Target: a bacterial MBL fold metallo-hydrolase.

Target sequence: MIFEQIENGGDRNFGYLVADEKTRKAAAVDPSYRPEYYIHRAGELDVELACIICTHSHHDHVNGNDHLIEELGLDVVMYRDAEYFYDIEVTDGEIFRLGELELAVIHTPGHCEDGMCLLTEDKLITGDTLFVGKVGGTATEEEARKEYDSLRRLMELDDEIGVYPGHDFGVKPTSTIGYERNHNPFILQPTFADFLHLKENWLAYKVQHNIP

Starting minibinder: RLTPEQRERFRELYREFFLDAGNEFERLILEARDDGDPDADDDDYEGMRRAFNEFVTSIILDFIFRR

In silico complex, binder last:
């Protein structure tokens, strides 16, 4: 597998180029503000961009899609009932195939109802559900509950699975499930009430612990 | 669920009216953070982004379904 984390501009947006080495088929994941770079990088790697995959429908993750569609005619892959246009829908537990490469879809509602993670080999693209040492923002208690449940589900994955977030919001650009399970202050909360309390007091917590 | 024709209309409305506006909204959030605005920490940005995106989507769907 070819797997590259790309600094996509905006508010430290991360996107990904994922390619099957055998078929040379590639996906642009969350192309954001740098859609042209994916075309350039695919040429450098001798891979063919075959689709766009968006982890969720928020503007800063989908705003590069139109450029790639106009240049290359790519299909857009999104979670079922995404609040953005897409050509191919995926659902929880589905295996999306990129050539011979397999991307397992994990529905992670909370931050965004159509939010999903993509597990491929030992790498988890987490979008805005899980960051390094942080979690996605939520507007309501109901959404925070969904995010809490989604995060607990992700923590059932093997320790060595790499965490590849939608933004560079942590002290490192990547992490692992094992590291986040043992160090992420939101994951460490034993109950939803504690999780919600931390969300409501996050600014103060960051100051106390010198978190940026 | 949108039909294929409605999905293409969504794309056209988004490109015509909201792609540049969304990019400008993201730029303004970044400026608020750079100015030391307390509402502009990393997690608050995600809340503001979602509120904007829900607003834009609501407007586009109203145009698609309210003809």
């Amino acid at each position: 597998m070819i797997f590259e984390q790309i600094e996509n501009g905006g508010d430290r947006n991360f996107g990904y180029l994922v390619a099957d080495e055998k078929t040379r088929k590639a996906a642009a994941v969350d192309p954001s503000y740098r859609p042209e770079y994916y075309i350039h990088r695919a040429g450098e790697l001798d891979v063919e961009l075959a689709c766009i995959i968006c982890t969720h429908s928020h503007h800063d993750h989908v705003n590069g899609n139109d450029h790639l569609i106009e240049e290359l005619g790519l299909d857009v892959v999104m979670y079922r009932d995404a609040e953005y246009f897409y050509d191919i829908e995926v659902t929880d537990g589905e295996i999306f195939r990129l050539g011979e490469l397999e991307l397992a879809v994990i529905h992670t509602p909370g931050h965004c109802e159509d939010g999903m993670c993509l597990l491929t080999e030992d790498k988890l693209i987490t979008g805005d559900t899980l960051f390094v040492g942080k979690v996605g923002g939520t507007a309501t208690e109901e959404e925070a509950r969904k995010e809490y449940d989604s995060l607990r589900r992700l923590m059932e994955l093997d320790d060595e699975i790499g965490v590849y977030p939608g933004h560079d919001f942590g002290v490192k650009p990547t992490s692992t499930i094992g590291y986040e399970r043992n160090h992420n202050p939101f994951i460490l909360q034993p109950t939803f009430a504690d999780f919600l309390h931390l969300k409501e007091n996050w600014l103060a917590y960051k100051v106390q612990h010198n978190i940026p | 669920r949108l039909t294929p024709e409605q999905r293409e209309r969504f794309r056209e409305l988004y490109r015509e009216f909201f792609l540049d506006a969304g990019n400008e909204f993201e730029r303004l959030i970044l400026e608020a953070r750079d100015d030391g605005d307390p509402d502009a920490d990393d997690d608050d940005y995600e809340g503001m982004r979602r509120a904007f995106n829900e607003f834009v989507t609501s407007i586009i769907l109203d145009f698609i379904f309210r003809r």

Nothing was measured in the lab; all structures and effects on binding here were predicted by a model.

## Step 1: R1P and three more substitutions

R1->P/R11->L/D43->N/R49->Y gave a large predicted loss against the starting design, which remained the reference. Before the change, three of these binder positions formed salt bridges: the terminal R1 with target E89, R11 in helix 1 with target D66, and R49 in helix 2 with target D11. R11 also rested against target I69 and F85, while D43 only grazed target G137. The variant could not be placed reliably on the target. Removing several charge pairs was a plausible cause, but no single substitution could be blamed.

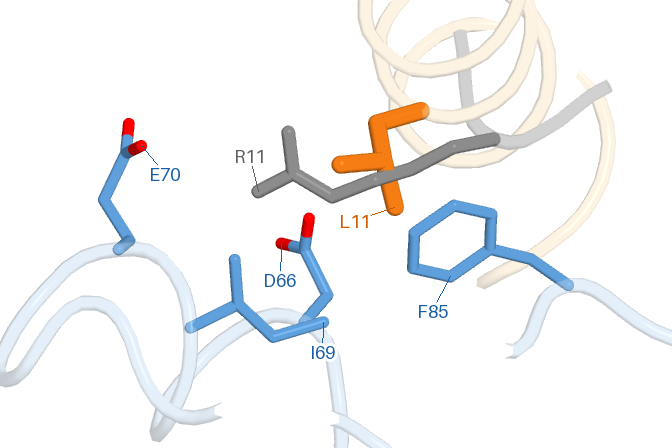
R11->L beside target D66, I69, E70 and F85, with the old side chain in gray, the new one in orange and target residues in blue. Dashes in these pictures mark polar contacts in a single prediction; a bond that most other predictions lack is treated as absent in the text.

## Step 2: The N-terminus

With R1->G the modelled interface improved, and this variant became the reference. The arginine had paired with target E89 but also sat near the positive target R80. Glycine made only a glancing contact with target D81. Relief from charge repulsion may have outweighed the lost salt bridge.

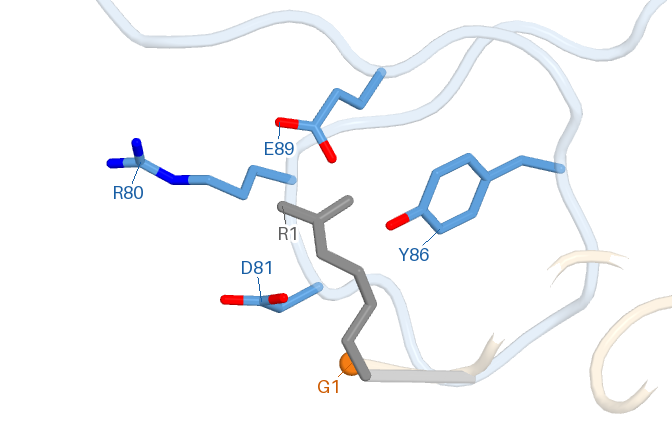
R1->G with target R80, D81, Y86 and E89.

## Step 3: Position 19

L19->V was disfavored by the calculation and was dropped. In helix 1, the leucine had lain against target N63, whereas the shorter valine scarcely reached N63 or H59. Elsewhere, binder L30 and R50 lost contact with target G10 and T138 respectively, although binder D43 gained a salt bridge to target K199. Leucine's reach, and its greater preference for helices, probably suited this site better.

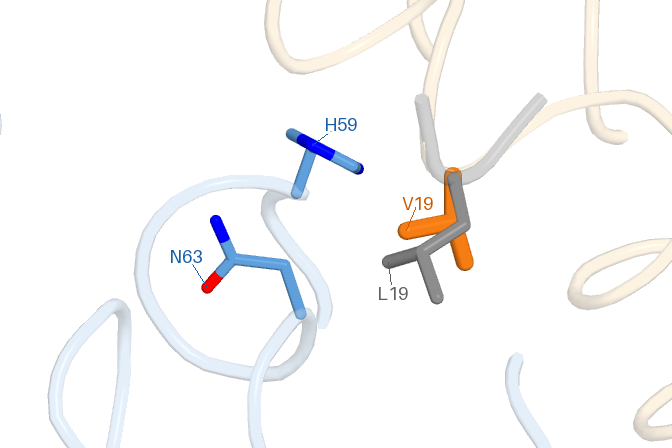
L19->V next to target H59 and N63.

## Step 4: Positions 1, 9, 20 and 22

G1->R/R9->L/D20->P/G22->A made predicted binding much weaker, so the reference stood. Arginine at position 1 regained target E89 but undid the favorable change of step 2. In helix 1, positions 9 and 20 had no lasting target contact before or after, while A22 pressed against target H59. Binder Y14 lost its packing against H59, N23 its backbone hydrogen bond to H59, and L19 its contact with target N63. Proline may have distorted the helix and alanine may have crowded the histidine, but their effects were not separated.

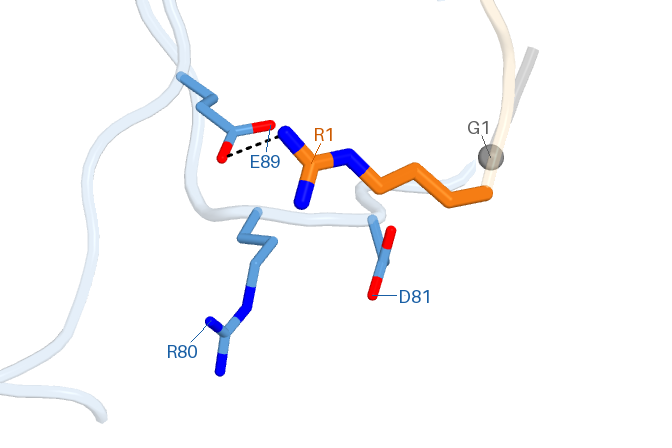
G1->R with target R80, D81 and E89.

## Step 5: Positions 14, 15, 33 and 50

After Y14->Q/R15->H/R33->I/R50->N, the modelled interface deteriorated sharply, and none of the substitutions was kept. Binder Y14 had hydrogen-bonded to target H59 and lain against both H59 and Y84. The arginines had all met acidic target residues: R15 paired with D66 and E70, R33 with D11, and R50 with E143. From helix 2, R50 had also hydrogen-bonded to the target backbone at H111 and G137. No dependable binding arrangement emerged, probably because the shorter replacements gave up so much polar contact at once.

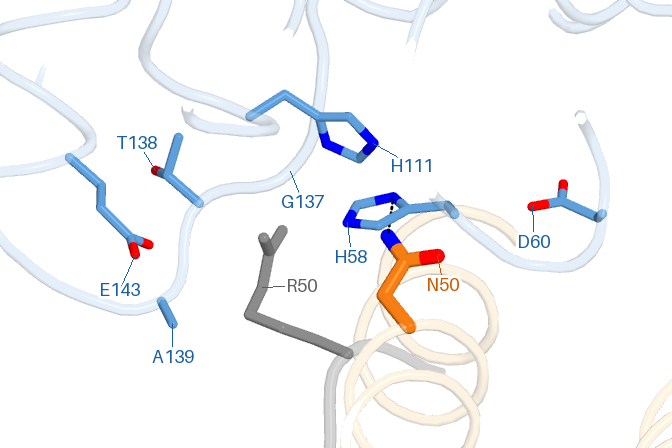
R50->N among target H58, D60, H111, G137, T138, A139 and E143.

## Step 6: Valine at position 30

L30->V left predicted binding essentially unchanged, and the reference kept its leucine. This helix 1 residue had covered target G10 and D11, while valine reached only D11. Binder R50 also lost its hydrogen bond to the backbone of target H111. Neither loss appeared to matter much.

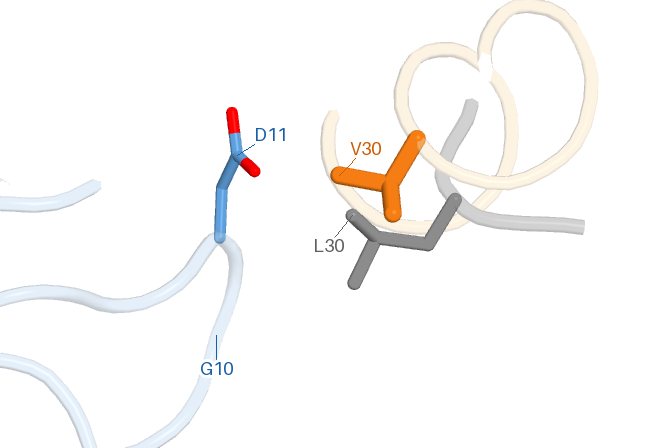
L30->V beside target G10 and D11.

## Step 7: Position 22

G22->Q was strongly disfavored by the calculation and was discarded. The glycine in helix 1 had just brushed target H59, and glutamine lay directly against it. The added contact may have amounted to crowding. That reading also fitted the alanine in step 4, though other substitutions accompanied it there.

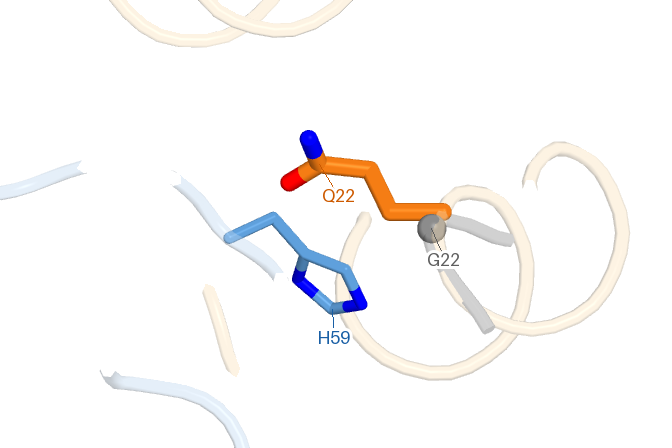
G22->Q next to target H59.

## Step 8: Tyrosine at position 30

The L30->Y variant was expected to be a weaker binder, so leucine stayed again. Like valine, tyrosine kept the contact with target D11 and lost the one with G10. Since valine had been tolerated, losing G10 did not explain the result. The bulky ring may have fitted less well against this target loop.

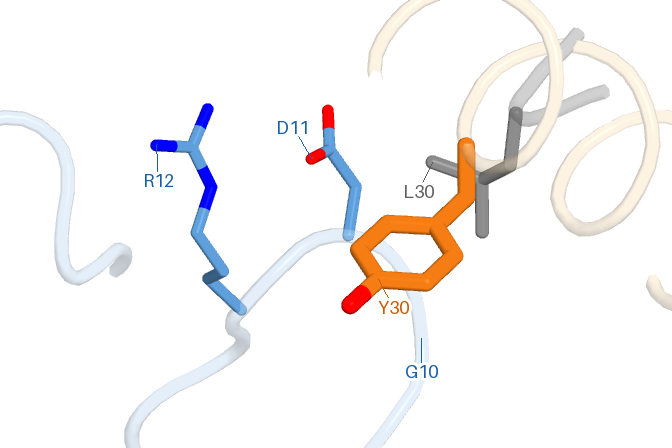
L30->Y with target G10, D11 and R12.

## Step 9: Position 26

E26->F brought a predicted gain and joined G1 in the new reference. The glutamate in helix 1 had touched target Y33 but put a negative charge near target D11. Phenylalanine instead settled against target H59 and D60. Binder F52 also came into contact with H59, while R49 stopped packing against D11. The substitution probably helped by removing an acid from an acidic patch and supplying a broad, neutral surface.

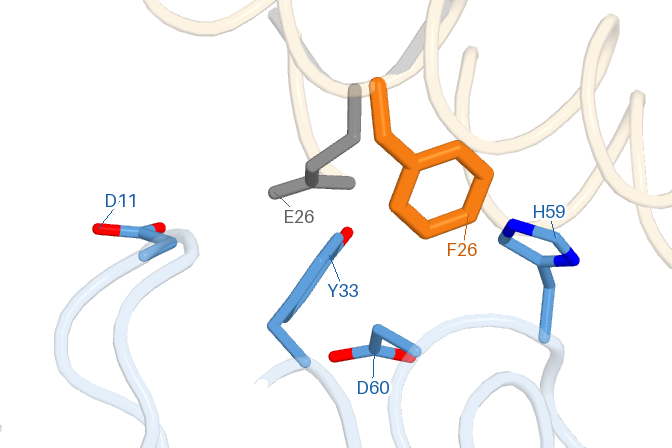
E26->F among target D11, Y33, H59 and D60.

## Step 10: Position 17

F17->D caused a large predicted loss and was not carried forward. F17, in helix 1, had no persistent contact with the target, so contacts did not explain why the variant could no longer be positioned with certainty. The phenylalanine may have supported the binder's own fold, a role that a small, charged aspartate would fill poorly.

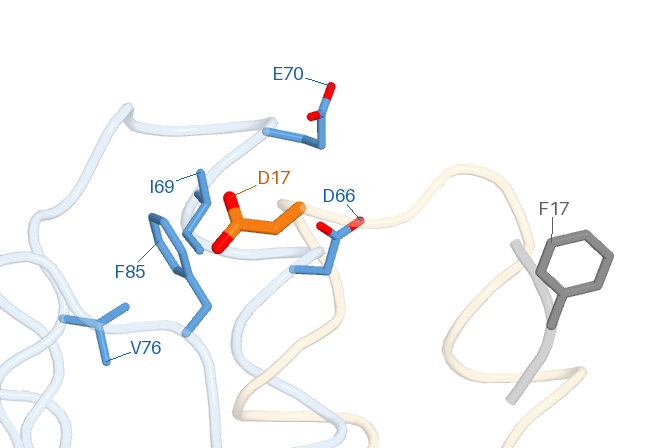
F17->D overlaid on the reference pose, with target D66, I69, E70, V76 and F85.

## Step 11: Positions 26, 41, 46 and 53

For F26->L/D41->L/E46->Q/N53->T, predicted binding was far weaker, and the reference was retained. L26 still touched target H59 and D60, but the binder's loop residue 41 lost contact with target L203. In helix 2, T53 stayed against target H58 without the hydrogen bond that asparagine had made to the H59 backbone. Binder Q46 gained a hydrogen bond to the backbone of target G137, and R49 a salt bridge to target D60. These gains evidently did not compensate. The missing hydrogen bond and aromatic ring were both candidate causes, but neither was tested alone.

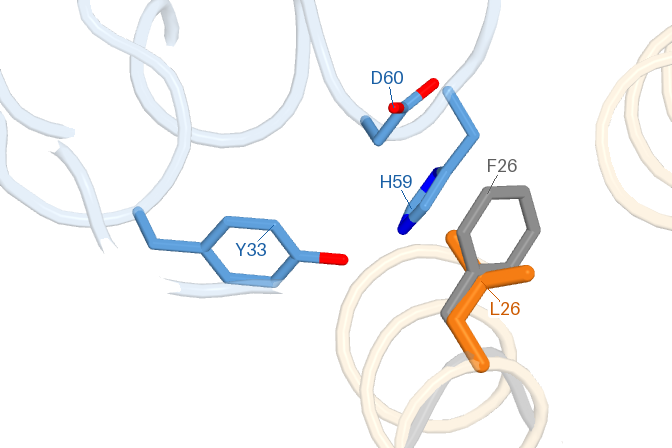
F26->L with target Y33, H59 and D60.

## Step 12: Position 8

E8->V was favored by the calculation and entered the reference. Both side chains at this helix 1 position only skimmed target F85, so the contacts offered no clear explanation. A nonpolar residue may simply have been a better neighbor for the aromatic ring than a charged one.

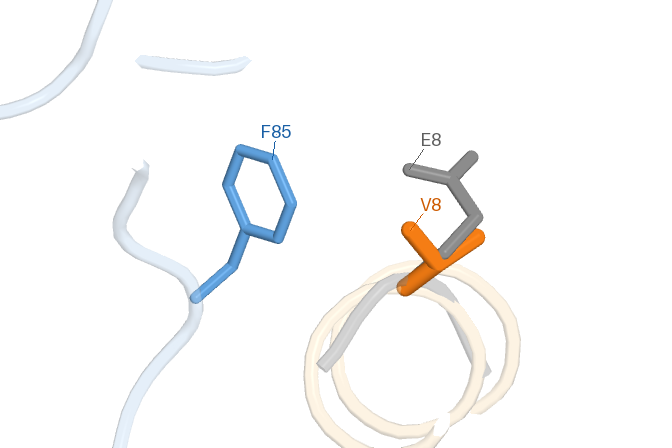
E8->V beside target F85.

## Step 13: Positions 4, 23, 37 and 45

P4->F/N23->D/D37->A/Y45->V improved the modelled interface, and all four were carried into the reference. Unlike the proline, F4 near the start of helix 1 lay against target F85, and binder V8 now did too. D23 preserved the asparagine's hydrogen bonds to target H59 and N63. The loop residue 37 stayed clear of the target, and V45 in helix 2 made a faint new contact with target D11. Binder L30 and R49 gained packing against target G10 and D11 respectively, while R15 lost its packing against D66. Fuller burial of F85 was a plausible source of the gain, although no substitution was isolated.

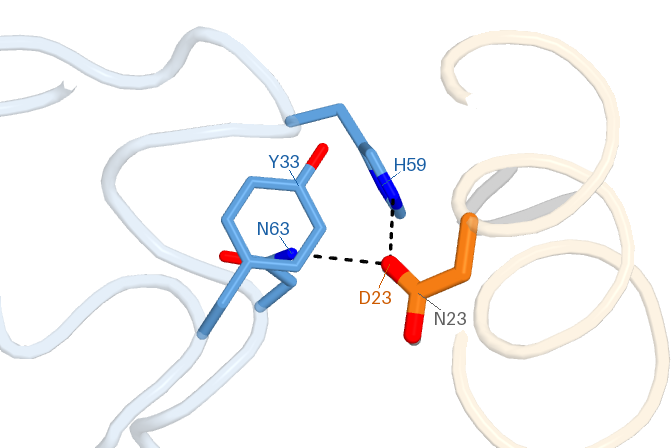
N23->D with target Y33, H59 and N63.

## Step 14: Position 54

With E54->A, the design was expected to be a much weaker binder, and the glutamate was kept. E54 in helix 2 had sat near the like-charged target E143, yet removing it left no reliable placement on the target. The contacts did not account for this. One possibility was that E54 stabilized its own helix or helped orient binder R50, one turn away.

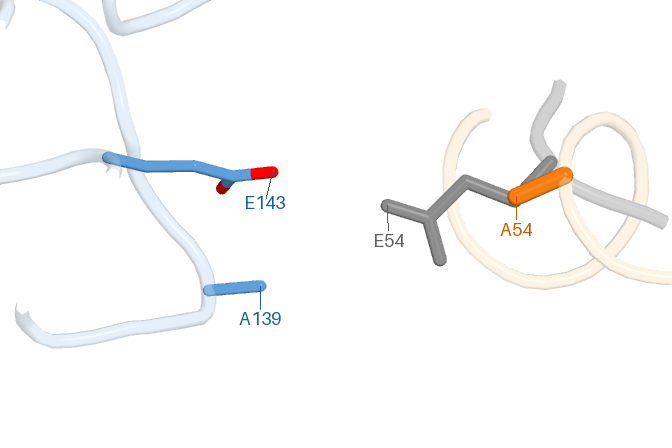
E54->A overlaid on the reference pose, with target A139 and E143.

## Step 15: Position 38

P38->L led to a large predicted loss, leaving the reference as it was. The proline had made no sustained target contact, and the variant's position on the target was uncertain. Proline restricts the backbone, so it may have shaped the connecting loop and held the two helices in register.

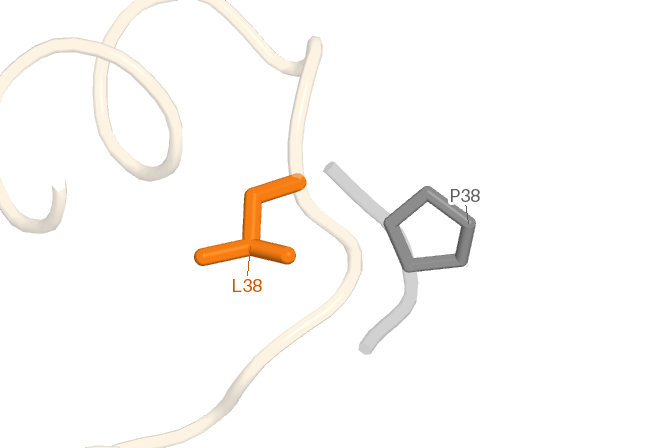
P38->L overlaid on the reference pose, with no target residue near enough to draw.

## The final design

The best design came from step 13 and carried R1->G/P4->F/E8->V/N23->D/E26->F/D37->A/Y45->V. Its interface was modelled with confidence, and its predicted binding was much stronger than that of the start.

Final minibinder: GLTFEQRVRFRELYREFFLDAGDEFFRLILEARDDGAPDADDDDVEGMRRAFNEFVTSIILDFIFRR

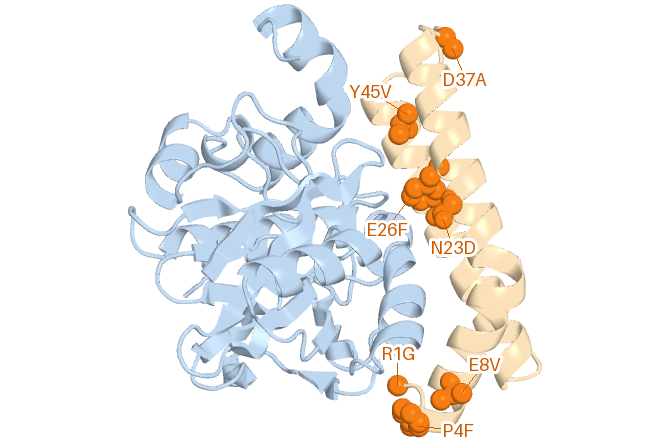
The final complex, with the target in pale blue, the binder in pale orange and side chains that differ from the start as orange spheres.

## What the predictions favored

The predictions favored arginines facing the target's acids: binder R11 and R15 at D66 and E70, R33 and R49 at D11, and R50 at E143. Around target H59 and N63, they favored a neutral aromatic at binder position 26, leucine over valine at 19, glycine at 22, and hydrogen-bonding residues at 14, 23 and 53. The target's aromatic stretch from Y84 to Y86 was covered by binder F4, R7, V8, F10 and Y14, with nonpolar side chains favored near F85. Support for the arginines, the hydrogen-bonding residues, F4 and F10 came only from contacts or grouped substitutions.

The changes to avoid were added bulk at binder positions 22 and 30, an acid at 26, and removal of several salt bridges together. The calculation also favored keeping binder F17, P38 and E54. None showed an attractive contact with the target, yet the one substitution tried at each gave a large predicted loss.